Interviewer: The target is an exonuclease from the TACK group, possibly just one domain of it.

Target sequence: MLAVVIHNIYSSVKLVEAVDVYLEFPEVDILVISKAVSSAAQSGVPEAEKKAYLRGRRVLYVPNLEDVVEVLNLDRLYMIVPKRLGKSTFDPEVIRKELVDRRIGLVFTGGDMSFTSAELSLGIPTSLGFNELLPASSLMAISLFLLYPKI

Starting minibinder: MEEEFTDREIRRLARLFRAFFRAFRDLIDEYPDDPEDIDYARDLFERHFGRQYRRFRRSLRRLRRRRRRRR

Structure prediction before any mutation:
């Protein structure tokens, strides 16, 4: 089971961009939105839920990142971070193998701020090799194409 | 041998590559002074997606030629 998480998101436009990436990957079982604020909370989450519903896809909102692990019973959480913060490198072959019998989440921060220390303790800080923090939709697109490069 | 994608696959891949190239565009626009990340993104794409992307481009060009030949 593969979940993708958009965490700490402020912009409805940026949230919808990430939802559009999610919708192009039927291999992802659910999109979770955690800690949405501002326009993302007011209009982005309802739009995300509507877009997903019309496509027969799942979207879930939870208030905090720790809720994602509990609600989905995740075995492992990979938090996508800039290179200097990574404890590991994103390895699509390892993750694909784990997905055979494990429940895996990939987390992308939606804001300009990184994860808190408490949030980082929930899983494995994992780098895609970029020095800078890229937008959530960008990191999601790269991660999912690396996992599912065919068709 | 690299076979062409079907018309349905071309449309799906066009959407997927558009989403991916938005990521490249955002990187270039938001971090213009960091050529290392831009160069890394280009290398990553070529290593993992270059063949599939070139195959997609060939399929798209052939689709466009078929539409023009309908007079």
């Amino acid at each position: 089971m593969l979940a993708v998480v958009i965490h700490n998101i402020y912009s409805s436009v940026k949230l919808v961009e990430a939802v559009d990436v999610y919708l192009e990957f039927p291999e992802v079982d659910i999109l979770v939105i955690s800690k949405a604020v501002s326009s993302a909370a007011q209009s982005g989450v309802p739009e995300a839920e509507k877009k997903a519903y019309l496509r027969g896809r799942r979207v879930l909102y939870v208030p905090n990142l720790e809720d994602v692990v509990e609600v989905l019973n995740l075995d492992r959480l990979y938090m996508i971070v800039p290179k200097r913060l990574g404890k590991s490198t994103f390895d699509p072959e390892v993750i694909r193998k784990e997905l055979v019998d494990r429940r895996i989440g990939l987390v992308f921060t939606g804001g300009d701020m990184s994860f808190t220390s408490a949030e980082l303790s929930l899983g494995i800080p994992t780098s895609l090799g970029f020095n800078e923090l890229l937008p959530a939709s960008s990191l999601m697109a790269i991660s999912l194409f690396l996992l599912y490069p065919k068709i | 041998m690299e076979e062409e994608f079907t018309d349905r696959e071309i449309r799906r891949l066009a959407r997927l590559f558009r989403a991916f190239f938005r990521a490249f565009r955002d990187l270039i626009d938001e971090y213009p002074d960091d050529p290392e990340d831009i160069d890394y993104a280009r290398d990553l794409f070529e290593r993992h997606f270059g063949r599939q992307y070139r195959r997609f481009r060939r399929s798209l060009r052939r689709l466009r030629r078929r539409r023009r030949r309908r007079r």

Designer: Every structure and outcome here is a computer prediction, not a laboratory measurement.

Interviewer: The first mutant changes F to W at position 17, in the binder's first helix, where F17 has no steady target contact.

Designer: That is expected to reduce affinity sharply, and no reliable binding arrangement emerges. The contacts don't explain it, though the larger ring may crowd the binder's own helices.

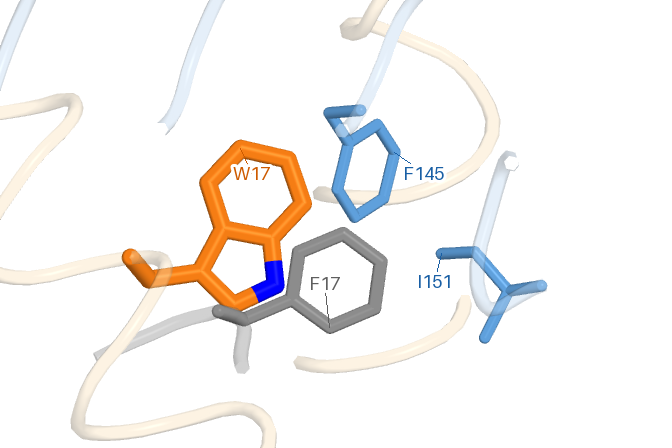
Position 17, F to W, near target F145 and I151, with the old side chain gray, the new one orange and target residues blue. These views use one predicted model apiece and draw its polar contacts as dashes; only those that persist from model to model count as bonds in the text.

Interviewer: What about L to Q at position 16 with D to Y at 37? L16 touches target E24, F25 and F145. D37, in the second helix, meets target F130 and N131 and hydrogen-bonds to the backbone of N131 and E132.

Designer: The pair is computed to be highly unfavorable, leaving the binder's placement uncertain. Putting a polar group against aromatic rings could be responsible, as could losing the aspartate's hydrogen bonds.

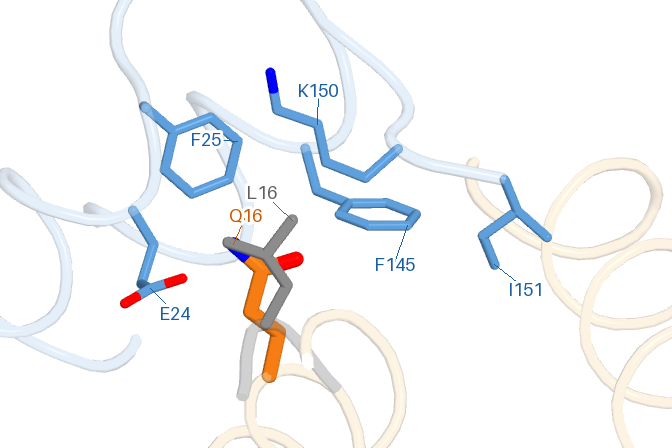
Position 16, L to Q, with target E24, F25, F145, K150 and I151.

Interviewer: And L to A at position 44, which rests against target F130?

Designer: This mutant is expected to be a far weaker binder, with no trustworthy docking. Alanine is probably too short to cover that ring.

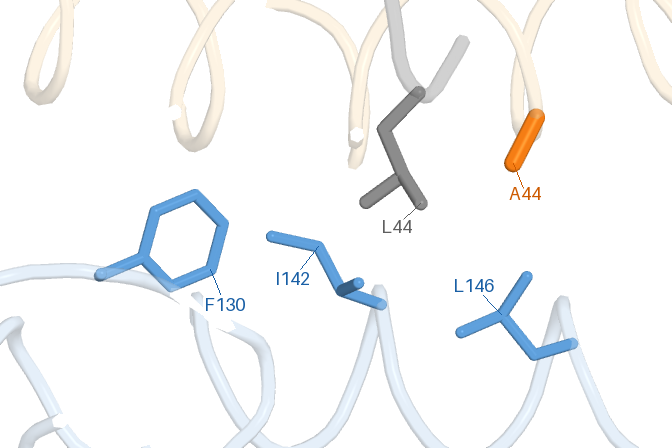
Position 44, L to A, with target F130, I142 and L146.

Interviewer: R12 only grazes target E24, E27 and I151. What does R to E at position 12 do?

Designer: It is predicted to destabilize the complex severely, and no clear arrangement remains. A negative charge beside those target glutamates is plausibly repelled even without close contact.

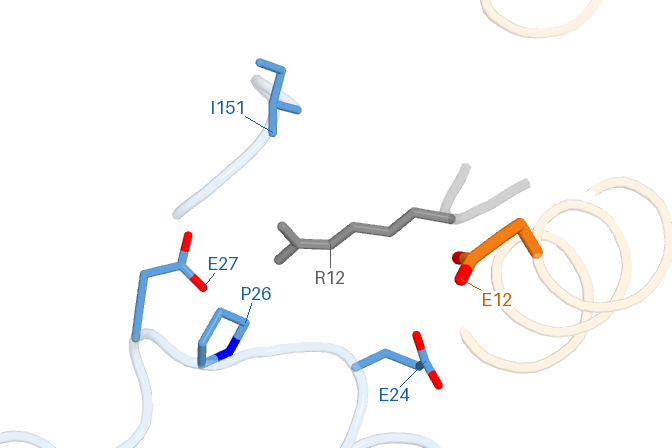
Position 12, R to E, overlaid on the earlier pose, with target E24, P26, E27 and I151.

Interviewer: Take E to M at position 9 with F to I at 49. E9 touches target I151, and F49 lies against target F145 and L146.

Designer: Together they are expected to reduce affinity greatly, and the binder finds no convincing position. Isoleucine may underfill the ring's space, but the methionine could matter too.

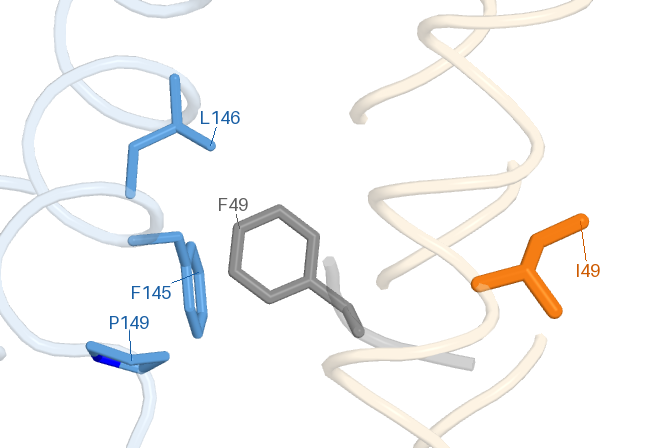
Position 49, F to I, overlaid on the earlier pose, with target F145, L146 and P149.

Interviewer: How about F to I at position 20, where the ring contacts target I142?

Designer: That is expected to enhance affinity, and it becomes the running best. I20 reaches both I142 and F145. Binder F17 now meets target F145, while binder R22 and the A23 backbone hydrogen-bond to target S137 and S138, respectively. The smaller side chain seems to let the helix settle closer.

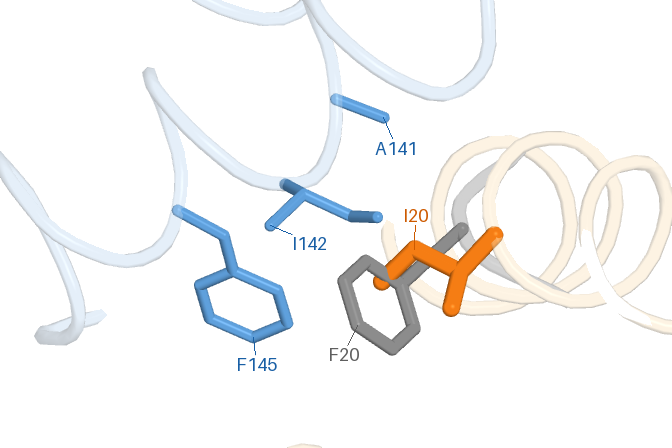
Position 20, F to I, with target A141, I142 and F145.

Interviewer: Building on that, L to K at position 27? The leucine sits against target L134.

Designer: The change is computed to be very unfavorable, with no dependable placement. It likely forces a charge into a hydrophobic contact.

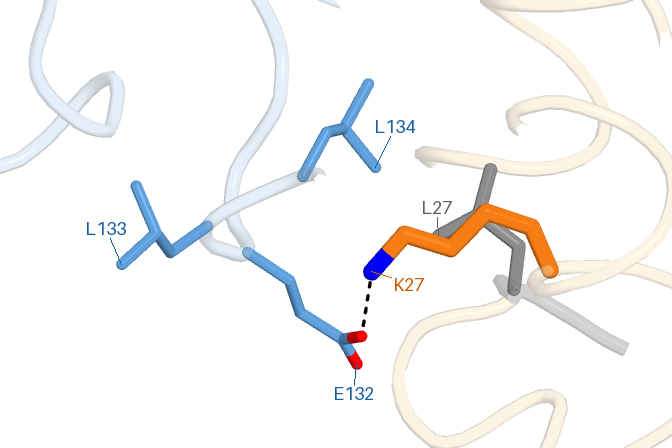
Position 27, L to K, with target E132, L133 and L134.

Interviewer: H48 touches target L146. What happens with H to W at position 48?

Designer: A much weaker binder is expected. W48 reaches target I142, F145 and L146, but the binder shifts. Its A19 loses a backbone hydrogen bond to target S138, its F17 leaves target F145, and its R15 approaches the like-charged target R55. The bulky ring apparently gains contact at the expense of the overall fit.

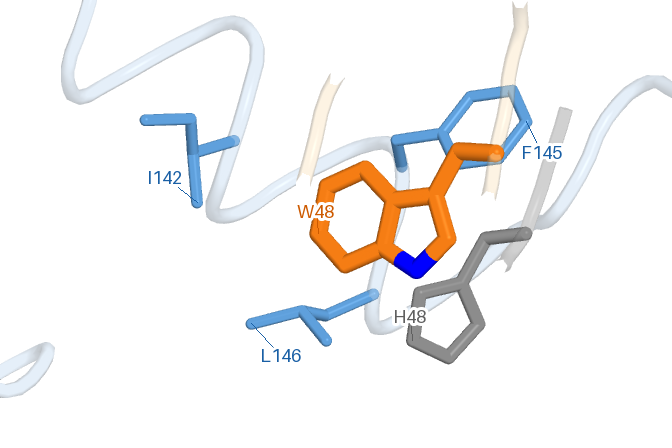
Position 48, H to W, with the old binder overlaid on the new pose and target I142, F145 and L146.

Interviewer: And A to T at position 41, another residue against target F130?

Designer: This is predicted to destabilize the complex greatly, leaving the docking unresolved. There may be no room for a branched, polar side chain, and threonine also suits helices less well.

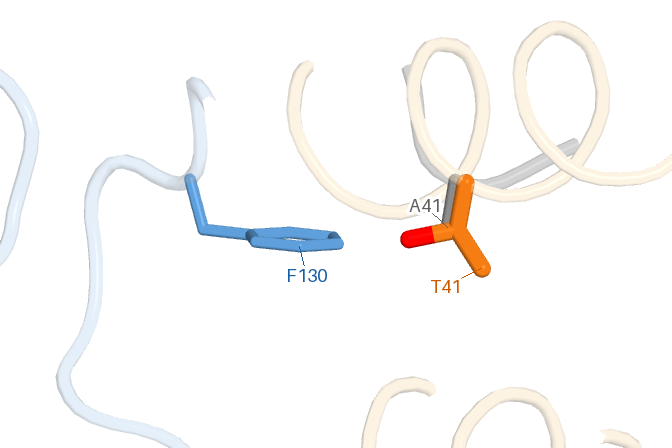
Position 41, A to T, with target F130.

Interviewer: What about D to N at position 37? The aspartate touches target F130 and N131, hydrogen-bonding to N131 and to the backbone of N131 and E132.

Designer: Despite the similar shape, it is expected to reduce affinity sharply. N37 still touches N131 and hydrogen-bonds to E132, but loses F130 and those backbone bonds. Binder A23 also loses its bond to target S138. A carboxylate probably accepts hydrogen bonds from this loop better than an amide does.

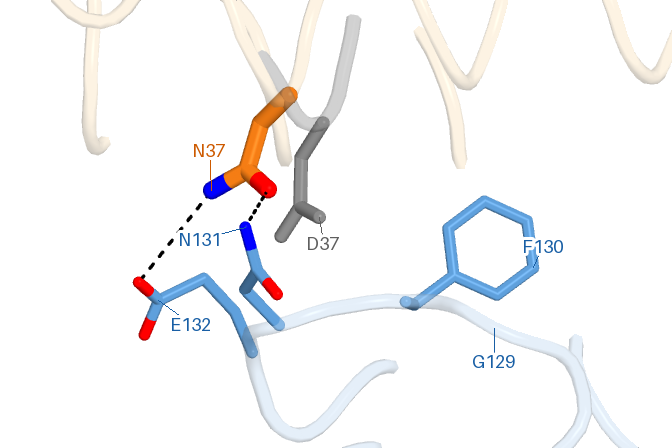
Position 37, D to N, with target G129, F130, N131 and E132.

Interviewer: Consider F to L at position 5 with I back to F at 20. F5, in a binder loop, touches target I151, and I20 touches target I142 and F145.

Designer: The combination is computed to be unfavorable. L5 makes no lasting contact, F20 keeps only I142, and the binder's R22 and A23 lose their hydrogen bonds to target S137 and S138. That fits undoing the earlier gain, though position 5 may contribute.

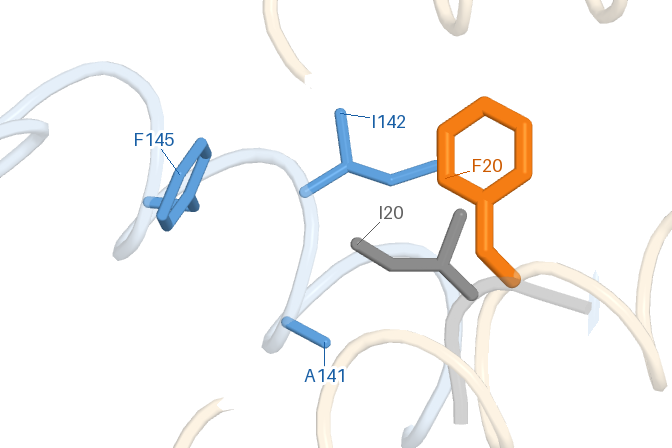
Position 20, I to F, with target A141, I142 and F145.

Interviewer: How does E to I at position 9 fare, given that E9 leans on target I151?

Designer: It is expected to be a far weaker binder, with no reliable placement. I151 ends the target sequence shown, and its exposed backbone may prefer a polar neighbor.

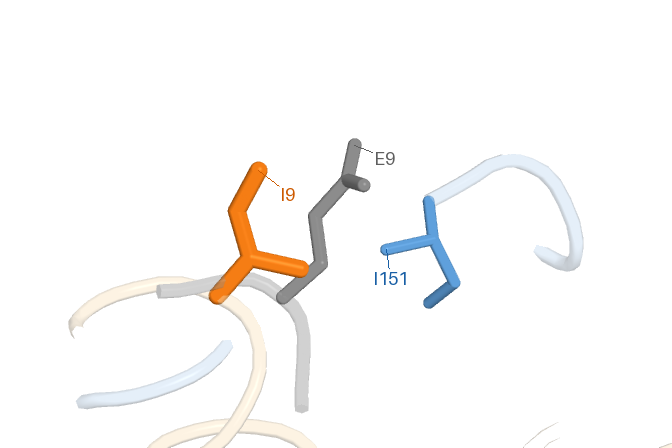
Position 9, E to I, overlaid on the earlier pose, with target I151.

Interviewer: And I to L at position 20, against target I142 and F145?

Designer: That is predicted to destabilize the complex. L20 keeps both contacts and binder A23 now presses on target S138. However, binder A19 loses its hydrogen bond to S138, and binder R22 loses its bond to target S137 and its salt bridge to target E17. Isoleucine's branch near the backbone may seat the helix better than leucine or phenylalanine can.

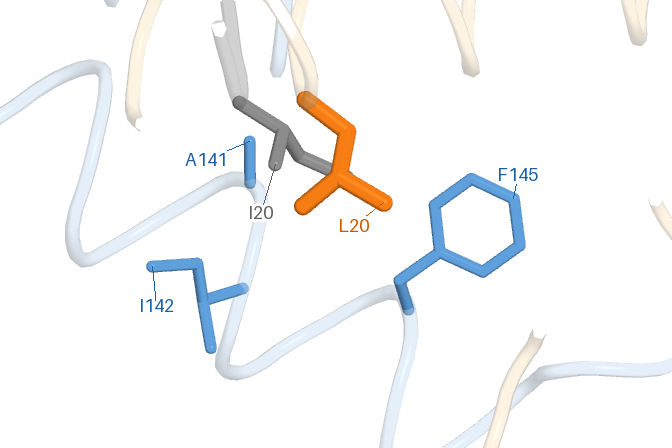
Position 20, I to L, with target A141, I142 and F145.

Interviewer: The backbone of A23 hydrogen-bonds to target S138. What about A to G at position 23?

Designer: Here the change is computed to be favorable, giving a new running best. G23 keeps the bond, binder I20 adds target A141, and binder F24 meets target F130. Binder R22 loses contacts with target E17 and S137, and binder D26 leaves target P135. Dropping the methyl group probably allows a closer approach.

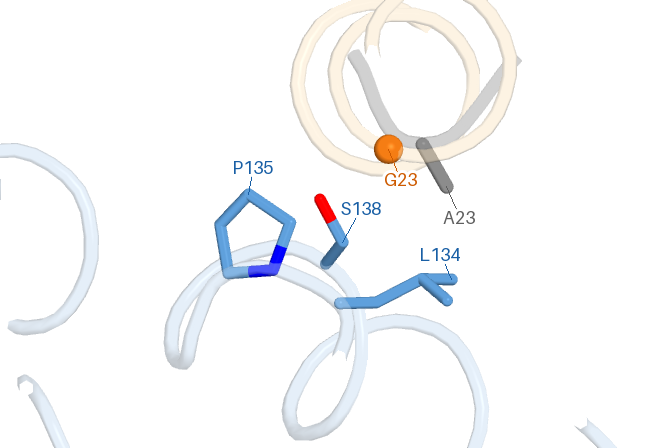
Position 23, A to G, with target L134, P135 and S138.

Interviewer: From there, D to E at position 29, which has no consistent target contact?

Designer: Predicted affinity is essentially unchanged, so D29 stays. E29 makes no steady contact either. Binder R15 loses a salt bridge to target D20, and binder Y31 a hydrogen bond to target E132, apparently at little cost.

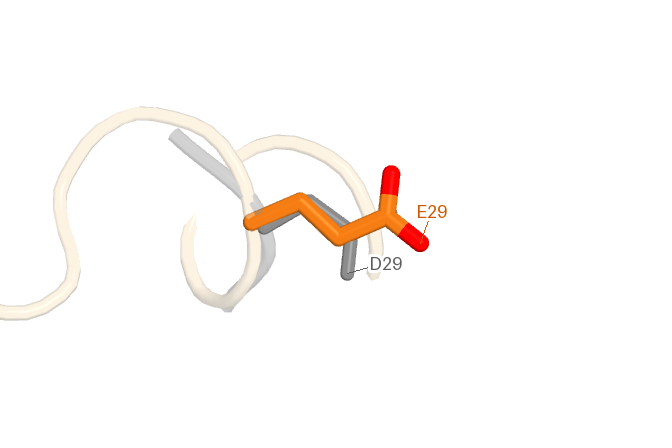
Position 29, D to E, with no target residue close enough to draw.

Interviewer: What about H to N at position 48, beside target L146?

Designer: It is computed to be about neutral, and the running best keeps H48. N48 still touches L146, suggesting that a modest polar side chain suffices here.

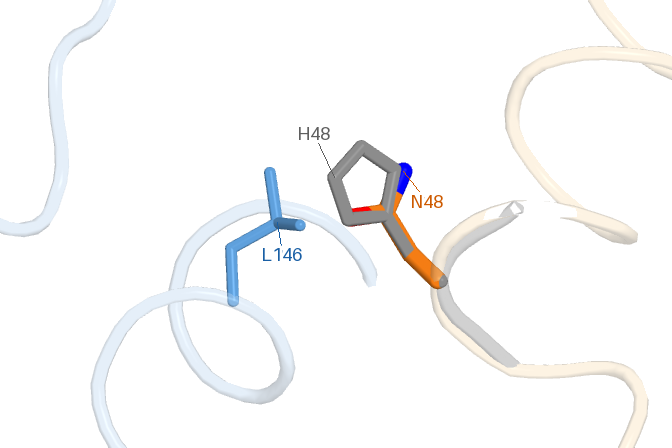
Position 48, H to N, with target L146.

Interviewer: Take E to Q at position 9 with L to I at 16. E9 touches target I151, and L16 contacts target V21, E24, F25 and F145.

Designer: This mutant is expected to be a stronger binder and becomes the running best. Q9 keeps its contact and adds a hydrogen bond to the I151 backbone, while I16 keeps only F25 and F145. Binder R22 and D26 regain target E17 and P135, though binder R15 loses target D20. The amide's ability to donate a hydrogen bond may help, but neither change can be credited separately.

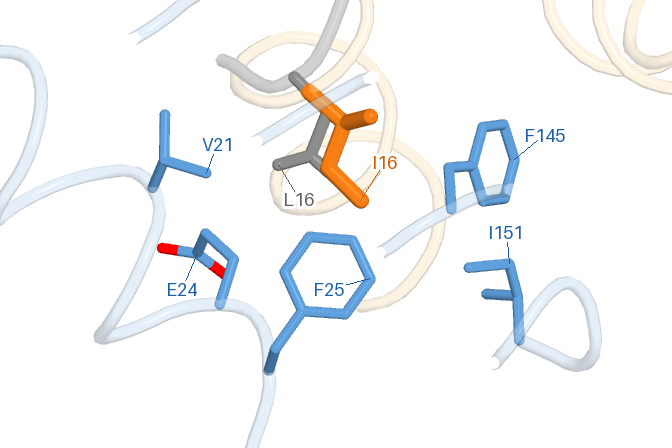
Position 16, L to I, with target V21, E24, F25, F145 and I151.

Interviewer: Then Q back to E at position 9, with D to K at 37? Q9 bonds to target I151. D37 holds the target's F130 to E132 loop, though close to E132's negative charge.

Designer: These changes are expected to reduce affinity. E9 still touches I151 without the hydrogen bond, and K37 only rests against E132. Binder L27 and Y40 rearrange along the loop. Removing the charge repulsion seems not to repay the lost hydrogen bonds, although the two changes' shares are unclear.

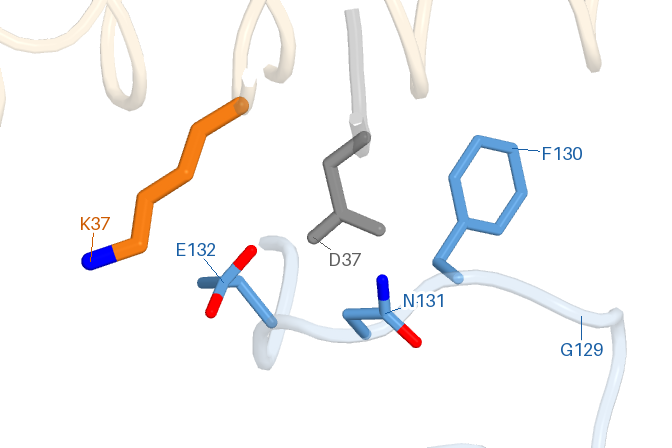
Position 37, D to K, with target G129, F130, N131 and E132.

Interviewer: And F to Y at position 5 with Q to T at 52? F5 touches target I151, while Q52 meets target F145 and bonds to the P149 backbone.

Designer: The complex is predicted to be about as stable, so neither is kept. Y5 retains I151, and T52 retains F145 without the hydrogen bond. Binder I16 and F17 lose target F145, and binder F49 loses target L146. The contacts don't explain why this costs so little.

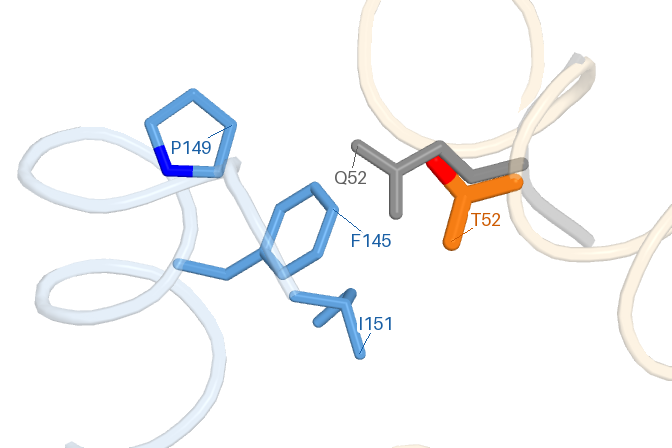
Position 52, Q to T, with target F145, P149 and I151.

Interviewer: Which design is best overall?

Designer: The one carrying E to Q at position 9, L to I at 16, F to I at 20 and A to G at 23. It is expected to be a far stronger binder than the start, with a confidently predicted interface.

Final sequence: MEEEFTDRQIRRLARIFRAIFRGFRDLIDEYPDDPEDIDYARDLFERHFGRQYRRFRRSLRRLRRRRRRRR

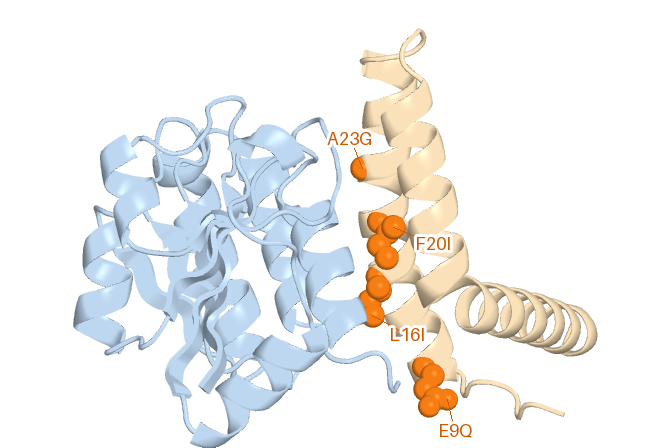
The final complex, with the target pale blue, the binder pale orange and side chains that differ from the start as orange spheres.

Interviewer: So what does this target want from a binder?

Designer: The predictions favor hydrophobic cover on two patches. Binder I16, F17, I20 and F49 gather around target F25, A141, I142, F145 and L146, while binder F24, L27, Y40 and L44 cover target F130 and L134. Fit matters more than bulk: isoleucine at binder position 20, glycine at 23, alanine at 41 and a full-length leucine at 44.

Around those patches, they favor aspartate at binder position 37 for the target's loop backbone, arginine at 12 near target E24, and a polar residue at 9, with glutamine favored alongside I16. Binder positions 29 and 48 tolerate conservative swaps. They disfavor tryptophan at 17 or 48, lysine at 27, glutamate at 12, isoleucine at 9, and even the small step to asparagine at 37.